The target is D,D-heptose 1,7-bisphosphate phosphatase from the Bacteroidota/Chlorobiota group.

Target sequence: MGISRKVKKAVFLDRDGVINELIYNETGMEYEPPHRTEDIKIIKGVAEALGKLRDNGFELFIISNQPDYAKGKTSLDNLSLVRNKFMEILNKDREIVKEDFYCYHHPEGVTDGFSIDCDCRKPKTLSVDKAVNKYEIDRSSSWMIGDRETDIECGINSQLNTILIKNKYNLYHGKVKPDYTADDLFSAAKIILNKKL

Starting nanobody, numbered sequentially along its chain: QVQLQESGGGLVQPGGSLRLSCAASGSDYDFHNNGWYRQDPGKGRELVALIVNGRKINYAGSVKGRFTISRDNAKNTVYLEMSSLKPEDTAVYYCNAVGRLRGGDAYVFWGQGTQVTVSS

Here is the predicted structure of the unmutated complex.
Amino acid sequence: MGISRKVKKAVFLDRDGVINELIYNETGMEYEPPHRTEDIKIIKGVAEALGKLRDNGFELFIISNQPDYAKGKTSLDNLSLVRNKFMEILNKDREIVKEDFYCYHHPEGVTDGFSIDCDCRKPKTLSVDKAVNKYEIDRSSSWMIGDRETDIECGINSQLNTILIKNKYNLYHGKVKPDYTADDLFSAAKIILNKKL
Amino acid sequence: QVQLQESGGGLVQPGGSLRLSCAASGSDYDFHNNGWYRQDPGKGRELVALIVNGRKINYAGSVKGRFTISRDNAKNTVYLEMSSLKPEDTAVYYCNAVGRLRGGDAYVFWGQGTQVTVSS
């Protein structure tokens, strides 16, 4: 029996450098994800951008690689506190983000059970595939937004449209070409909403 | 009203070939995605081959180089050419299509499946 179901459109979002600002670590002279809940700083315009995408029928998902536990730099409890605080902030008034997907693994990690080459770590597609299957997402009307080559590669491997966020923290040296580039999530949302036509 | 009908499955020896067909009827829909999926007993359904927006083609790594998806727009039919078949290709194969009616909402349609068995 050929039963039809309405499919949904989605935006898959990297977290750090797309939703929130990175934190400068003066000791390591590098930009890092927030390590504590009080370090979370949402980039200006993100809340409005996400709201507009939701109002226009996009389901929103976070896909994030967070290897610091695997690398011995923090605890799972700490990563969970930060993860839960992001969802609290973003969903405070209504459900903006439908679900988040985090990978805590790293193949070159030092933590037992987490130093593996898993399928959930971008650019591999397990997390996107889970969301697509669970929520019946139409890949061709859906998007991956990130600031790194692994995000764009994940989007391409997932058959999504791709937007690279150009940011001051990273030079993009990637061999894979995004469909579009944008200065921030607000600008990326404008691209998405104009291409809906 | 829309129906997808798979055909072309069957029993084949290792190294053999099969061509699956997926014919669409009820065709007021503008189909922009077409795919083939397969399901082993006791496992979830996995993507085999996908056409996105009528032209972007991807394959699962396990079938790349052996399987080819194609579409005949005149016949409203999507094909899966399978060669160098292996016992692990044994599964029920399903086609699907995603499309919309005159700018409306998009819907996914699934066929009922066709059995492919690779055995000596």

All structures and binding outcomes described here were predicted by computation, and none was measured in an assay.

## Tyrosine 107 to tryptophan

The first mutant changed tyrosine 107, in the binder's CDR3, to tryptophan. The tyrosine lay against the target's Ser4, Arg5 and Lys6. Taken on its own, the edit was predicted to disfavor binding, and the starting design remained the baseline. No reliable pose emerged, so the cause was uncertain, but the larger indole may have fitted poorly along this stretch of chain.

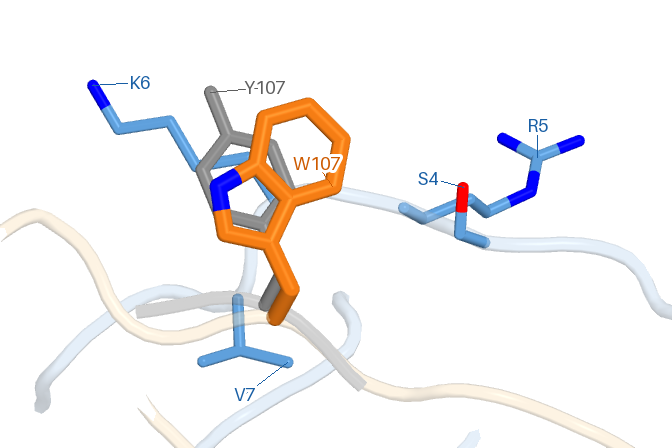
Tyrosine 107 to tryptophan beside target Ser4, Arg5, Lys6 and Val7, with the old side chain in gray, the new one in orange and target residues in blue. Throughout, dashed lines are the polar contacts of just the one model drawn; the text follows the consensus of the predictions, so the two can differ.

## Lysine 56 to tyrosine

In CDR2, lysine 56 became tyrosine. The lysine only grazed the target's Gln159 and Leu160. The predicted binding outlook was negative, and the edit was dropped. The mutant could not be placed with confidence, which suggested that lysine's charge or flexibility mattered more than its light contacts implied.

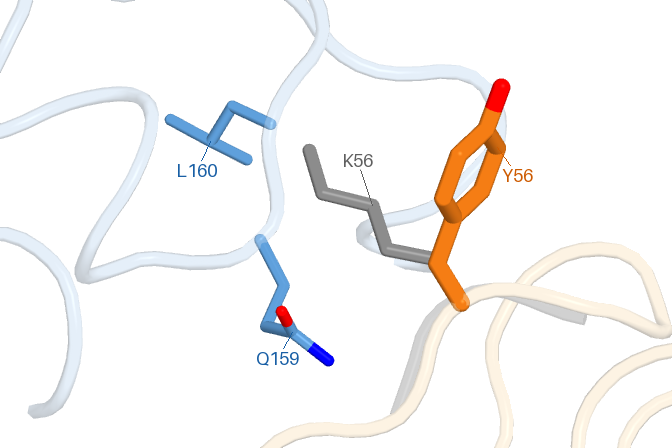
Lysine 56 to tyrosine, laid onto the earlier design's pose, near target Gln159 and Leu160.

## Leucine 50 to isoleucine

Leucine 50, a CDR2 residue resting on the target's Gln159, was changed to isoleucine. The modelled interaction benefited, and this mutant became the baseline. Ile50 kept the contact with Gln159, while the binder's Val52 gained one with target Arg139, and its Val98 one with target Val7. Moving the branch closer to the backbone, with no change in size, probably let neighboring residues settle more snugly.

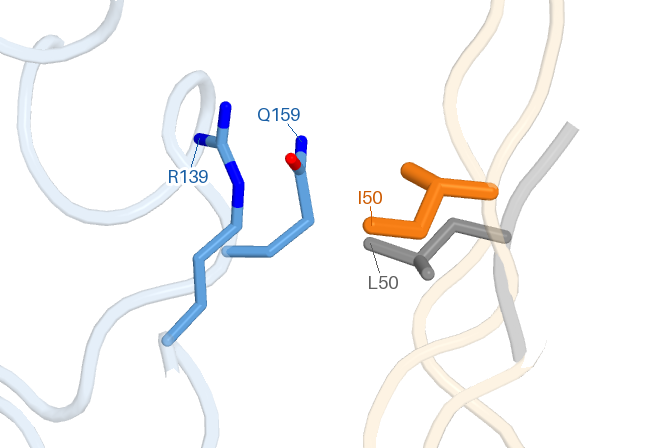
Leucine 50 to isoleucine, with target Arg139 and Gln159.

## Lysine 56 to histidine

The next edit was lysine 56 to histidine. In the new baseline, the lysine brushed the target's Gln159, Leu160, Asn161 and Asp179. This mutant was predicted to bind much worse and was set aside. It gave no dependable pose. Histidine is shorter and mostly uncharged, so it may have forfeited a loose attraction to Asp179, although the lysine had formed no salt bridge there.

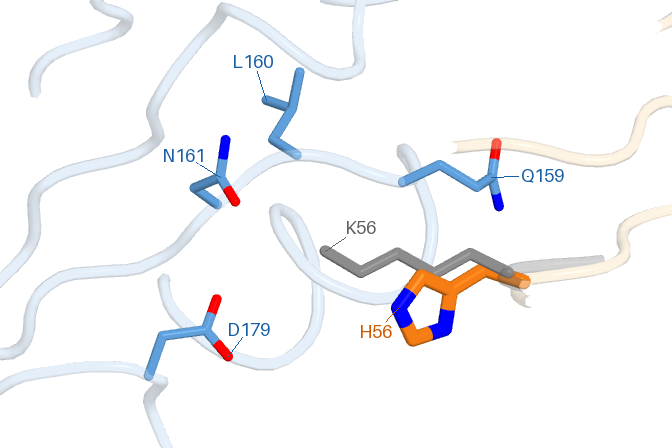
Lysine 56 to histidine, near target Gln159, Leu160, Asn161 and Asp179.

## Valine 108 to leucine

In CDR3, valine 108 became leucine. The valine packed against the target's Arg5 and Val7 and shared a main-chain hydrogen bond with Arg5. Computed binding was stronger than in the baseline, and the edit was carried forward alongside Ile50.

Leu108 retained the hydrogen bond but packed against target Glu136 instead. Elsewhere, the binder's Lys56 settled onto target Gln159 as Ile50 lost that contact. Leucine's extra reach may have helped, though the shift in CDR2 made the gain hard to assign to one contact.

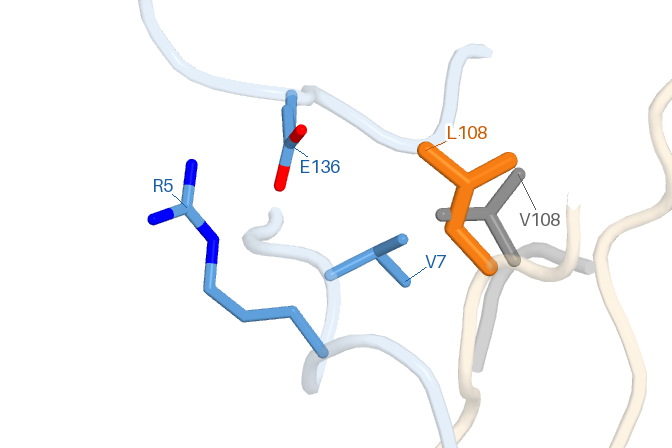
Valine 108 to leucine, among target Arg5, Val7 and Glu136.

## Asparagine 58 to leucine

Asparagine 58 in CDR2 was changed to leucine. Its amide hydrogen-bonded to the backbone of the target's Asn157, and it packed against Gln159. By itself, the edit appeared in the prediction to weaken binding, and it was not kept. Leu58 still touched Gln159, but it could not make the hydrogen bond, and the binder's Lys56 lost its packing on Gln159. A bulky nonpolar group may have hindered its neighbors' approach.

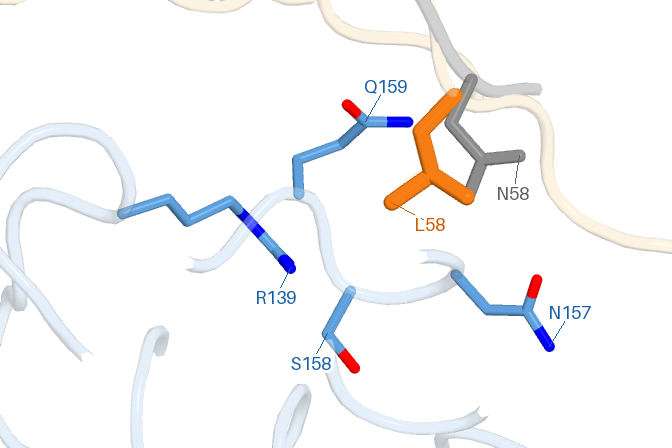
Asparagine 58 to leucine, with target Arg139, Asn157, Ser158 and Gln159.

## Asparagine 53 to aspartate

This mutant replaced asparagine 53, a CDR2 residue in faint contact with the target's Ser140, with aspartate. The predicted outlook was neutral, so the baseline stood. Asp53 sat more closely against Ser140, and the binder's framework residue Gln112 picked up a contact with target Met1. The two side chains are similar in shape, and the new charge formed no salt bridge, which probably explained the indifference.

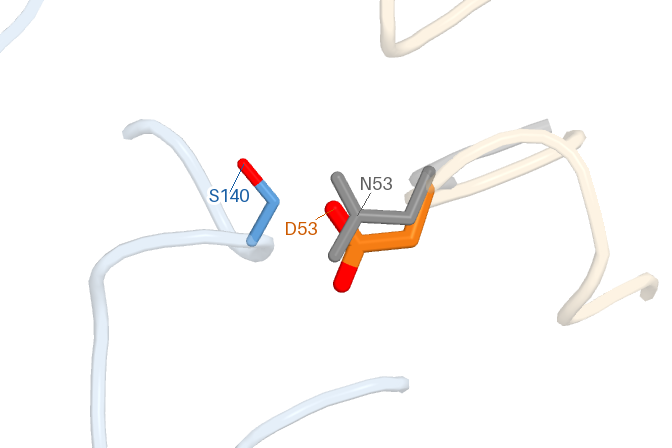
Asparagine 53 to aspartate, beside target Ser140.

## Aspartate 105 to tyrosine

In CDR3, aspartate 105 became tyrosine. The aspartate lay against the target's Lys6 and formed a salt bridge with it. The modelled interaction suffered severely, and the edit was discarded. No credible pose was found. The edit both removed a charge and added a large ring, and this mutant alone could not separate the two effects.

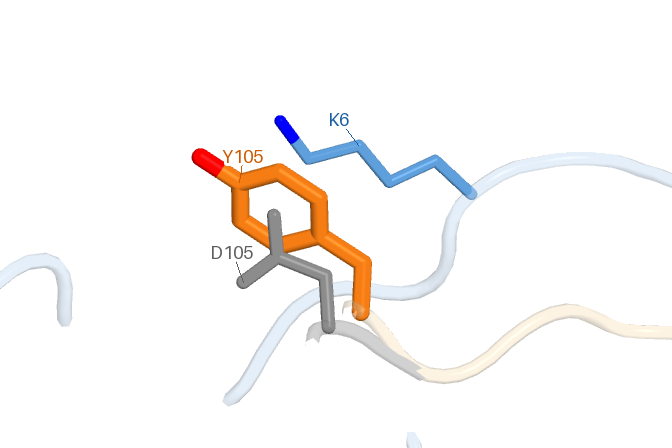
Aspartate 105 to tyrosine, beside target Lys6.

## Asparagine 58 to glycine

Asparagine 58 was next changed to glycine. In the baseline it still hydrogen-bonded to the target's Asn157 backbone and packed against Gln159. The mutant was predicted to bind far better and became the baseline, now carrying Ile50, Leu108 and Gly58.

Gly58 made only glancing contact with Gln159, but the binder's Ile50 regained its packing there. The hydrogen bond was evidently dispensable. Since leucine had also removed it and fared worse, the likelier benefit was the vacated space, or glycine's backbone freedom, letting CDR2 fit around Gln159.

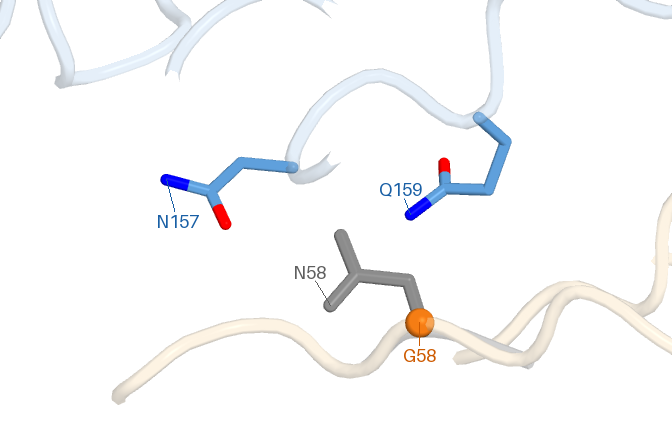
Asparagine 58 to glycine, with target Asn157 and Gln159.

## Lysine 56 to isoleucine

Lysine 56, by now packed against the target's Gln159, was changed to isoleucine. Computed binding was much weaker than in the baseline, and lysine was retained. The mutant had no trustworthy pose. A short, branched hydrocarbon was probably a poor substitute for a long, charged chain beside this largely polar patch.

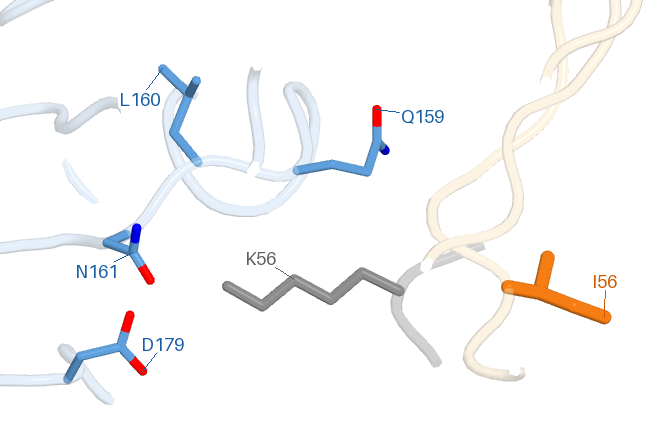
Lysine 56 to isoleucine, laid onto the earlier design's pose, near target Gln159, Leu160, Asn161 and Asp179.

## Lysine 56 to leucine

Another mutant changed lysine 56 to leucine, again replacing the side chain that rested on the target's Gln159. Considered alone, the edit was predicted to disfavor binding, and the baseline was unchanged. Leu56 did pack against Gln159, but the binder's Ile50 lost its contact there. Tyrosine, histidine, isoleucine and leucine all lacked lysine's flexible chain and full positive charge, so either feature could have been what this position needed.

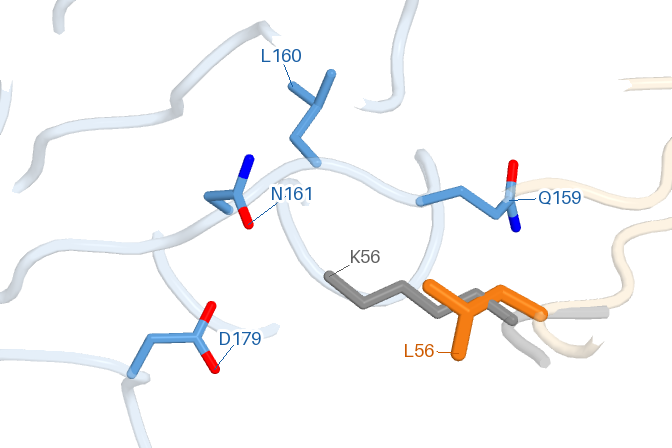
Lysine 56 to leucine, near target Gln159, Leu160, Asn161 and Asp179.

## Aspartate 105 to glutamine

Aspartate 105, the salt-bridge partner of the target's Lys6, became glutamine. The binding outlook was computed to be neutral, and aspartate stayed. Gln105 gave up the salt bridge but still packed against Lys6, and it added a hydrogen bond to the backbone of target Val7. One polar interaction apparently compensated for the other, which suggested that tyrosine's difficulty had involved its bulk or rigidity rather than lost charge alone.

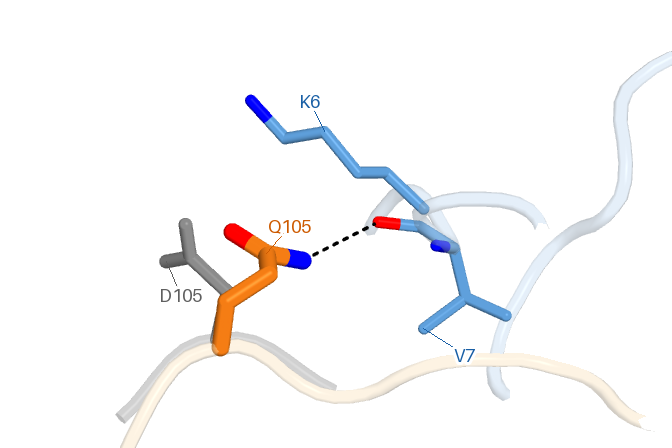
Aspartate 105 to glutamine, with target Lys6 and Val7.

## Phenylalanine 109 to isoleucine

In CDR3, phenylalanine 109 was changed to isoleucine. Its ring lay against the target's Ser4. The modelled interaction was essentially unaffected, and the edit was not adopted. Ile109 maintained the contact with Ser4, and the binder's Val98 gained one with target Asp138. Covering so small a residue apparently did not require an aromatic ring.

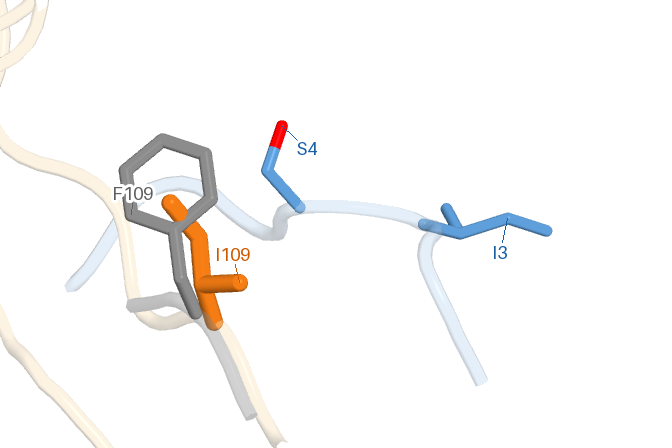
Phenylalanine 109 to isoleucine, beside target Ile3 and Ser4.

## Asparagine 33 to arginine

Asparagine 33 in CDR1, which hydrogen-bonded to the target's Asp138, became arginine. The mutant was predicted to bind far worse and was rejected. It yielded no convincing pose. Although arginine complements aspartate in charge, it may have been too long for a gap that asparagine already spanned, and the nearby target Arg139 could have repelled it.

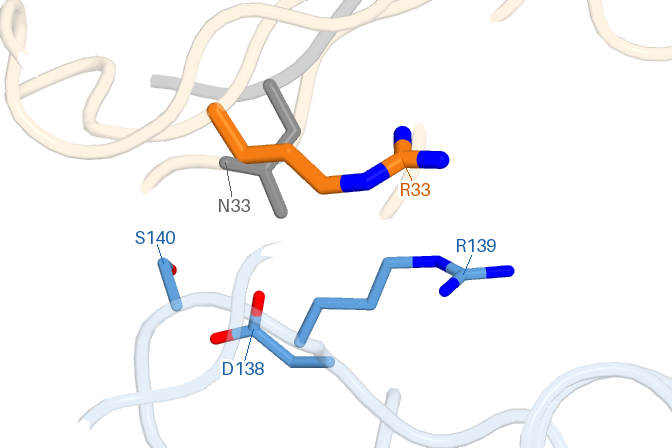
Asparagine 33 to arginine, near target Asp138, Arg139 and Ser140.

## Leucine 108 to tyrosine

Leucine 108 was changed to tyrosine. The leucine packed against the target's Glu136 and kept a main-chain hydrogen bond with Arg5. Computed binding was about as strong as in the baseline, which was retained.

Tyr108 touched target Val7, Glu136 and Ile137 and hydrogen-bonded to the Ile137 backbone, but the bond to Arg5 was lost. The binder's Ala106 packed onto Val7, while its Val98 moved from Val7 to Asp138. The gains and losses seemed to cancel.

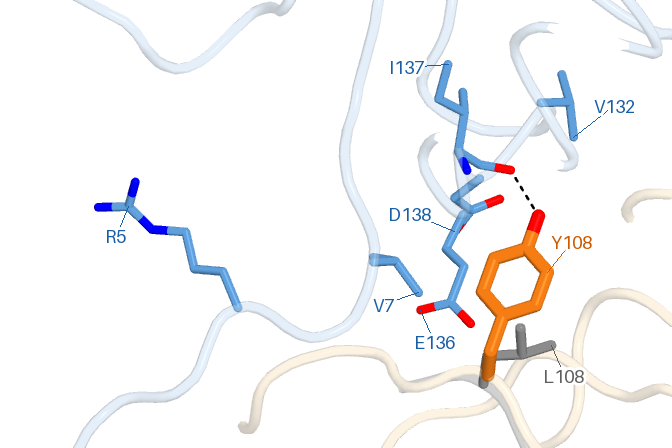
Leucine 108 to tyrosine, among target Arg5, Val7, Val132, Glu136, Ile137 and Asp138.

## What the target wants from a binder

The best design combined leucine 50 to isoleucine, valine 108 to leucine and asparagine 58 to glycine. It was predicted to bind far better than the starting nanobody, with a confidently modelled interface.

Final sequence: QVQLQESGGGLVQPGGSLRLSCAASGSDYDFHNNGWYRQDPGKGRELVAIIVNGRKIGYAGSVKGRFTISRDNAKNTVYLEMSSLKPEDTAVYYCNAVGRLRGGDAYLFWGQGTQVTVSS

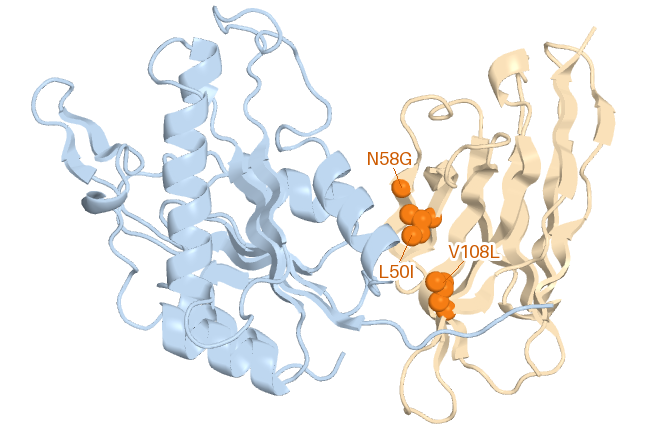
The final complex, with the target in pale blue, the binder in pale orange and the side chains that differ from the start as orange spheres.

The predictions favored a CDR3 running along the target's Ser4 to Val7, held by main-chain hydrogen bonds from Ala106 to Val7 and from Leu108 to Arg5, with Val98 also against Val7. Within this loop they preferred tyrosine to tryptophan at 107, a modest polar side chain such as aspartate or glutamine at 105, and leucine or tyrosine, both long enough to reach target Glu136, at 108. Position 109 accepted phenylalanine or isoleucine.

In CDR1, the binder's His32 and Asn33 hydrogen-bonded to target Asp138, and the compact amide at 33 was favored over arginine. In CDR2, the predictions favored Ile50 and the untested Val52 against target Arg139 and Gln159, lysine at 56, and no side chain at 58. Position 53 accepted asparagine or aspartate.

The changes to avoid, as modelled, were added bulk at 33, 105 and 107, leucine at 58, and rings or branched hydrocarbons in place of Lys56. On this mostly polar surface, the predicted gains came from modest adjustments of shape and from making room, while extra contacts alone did not ensure an improvement.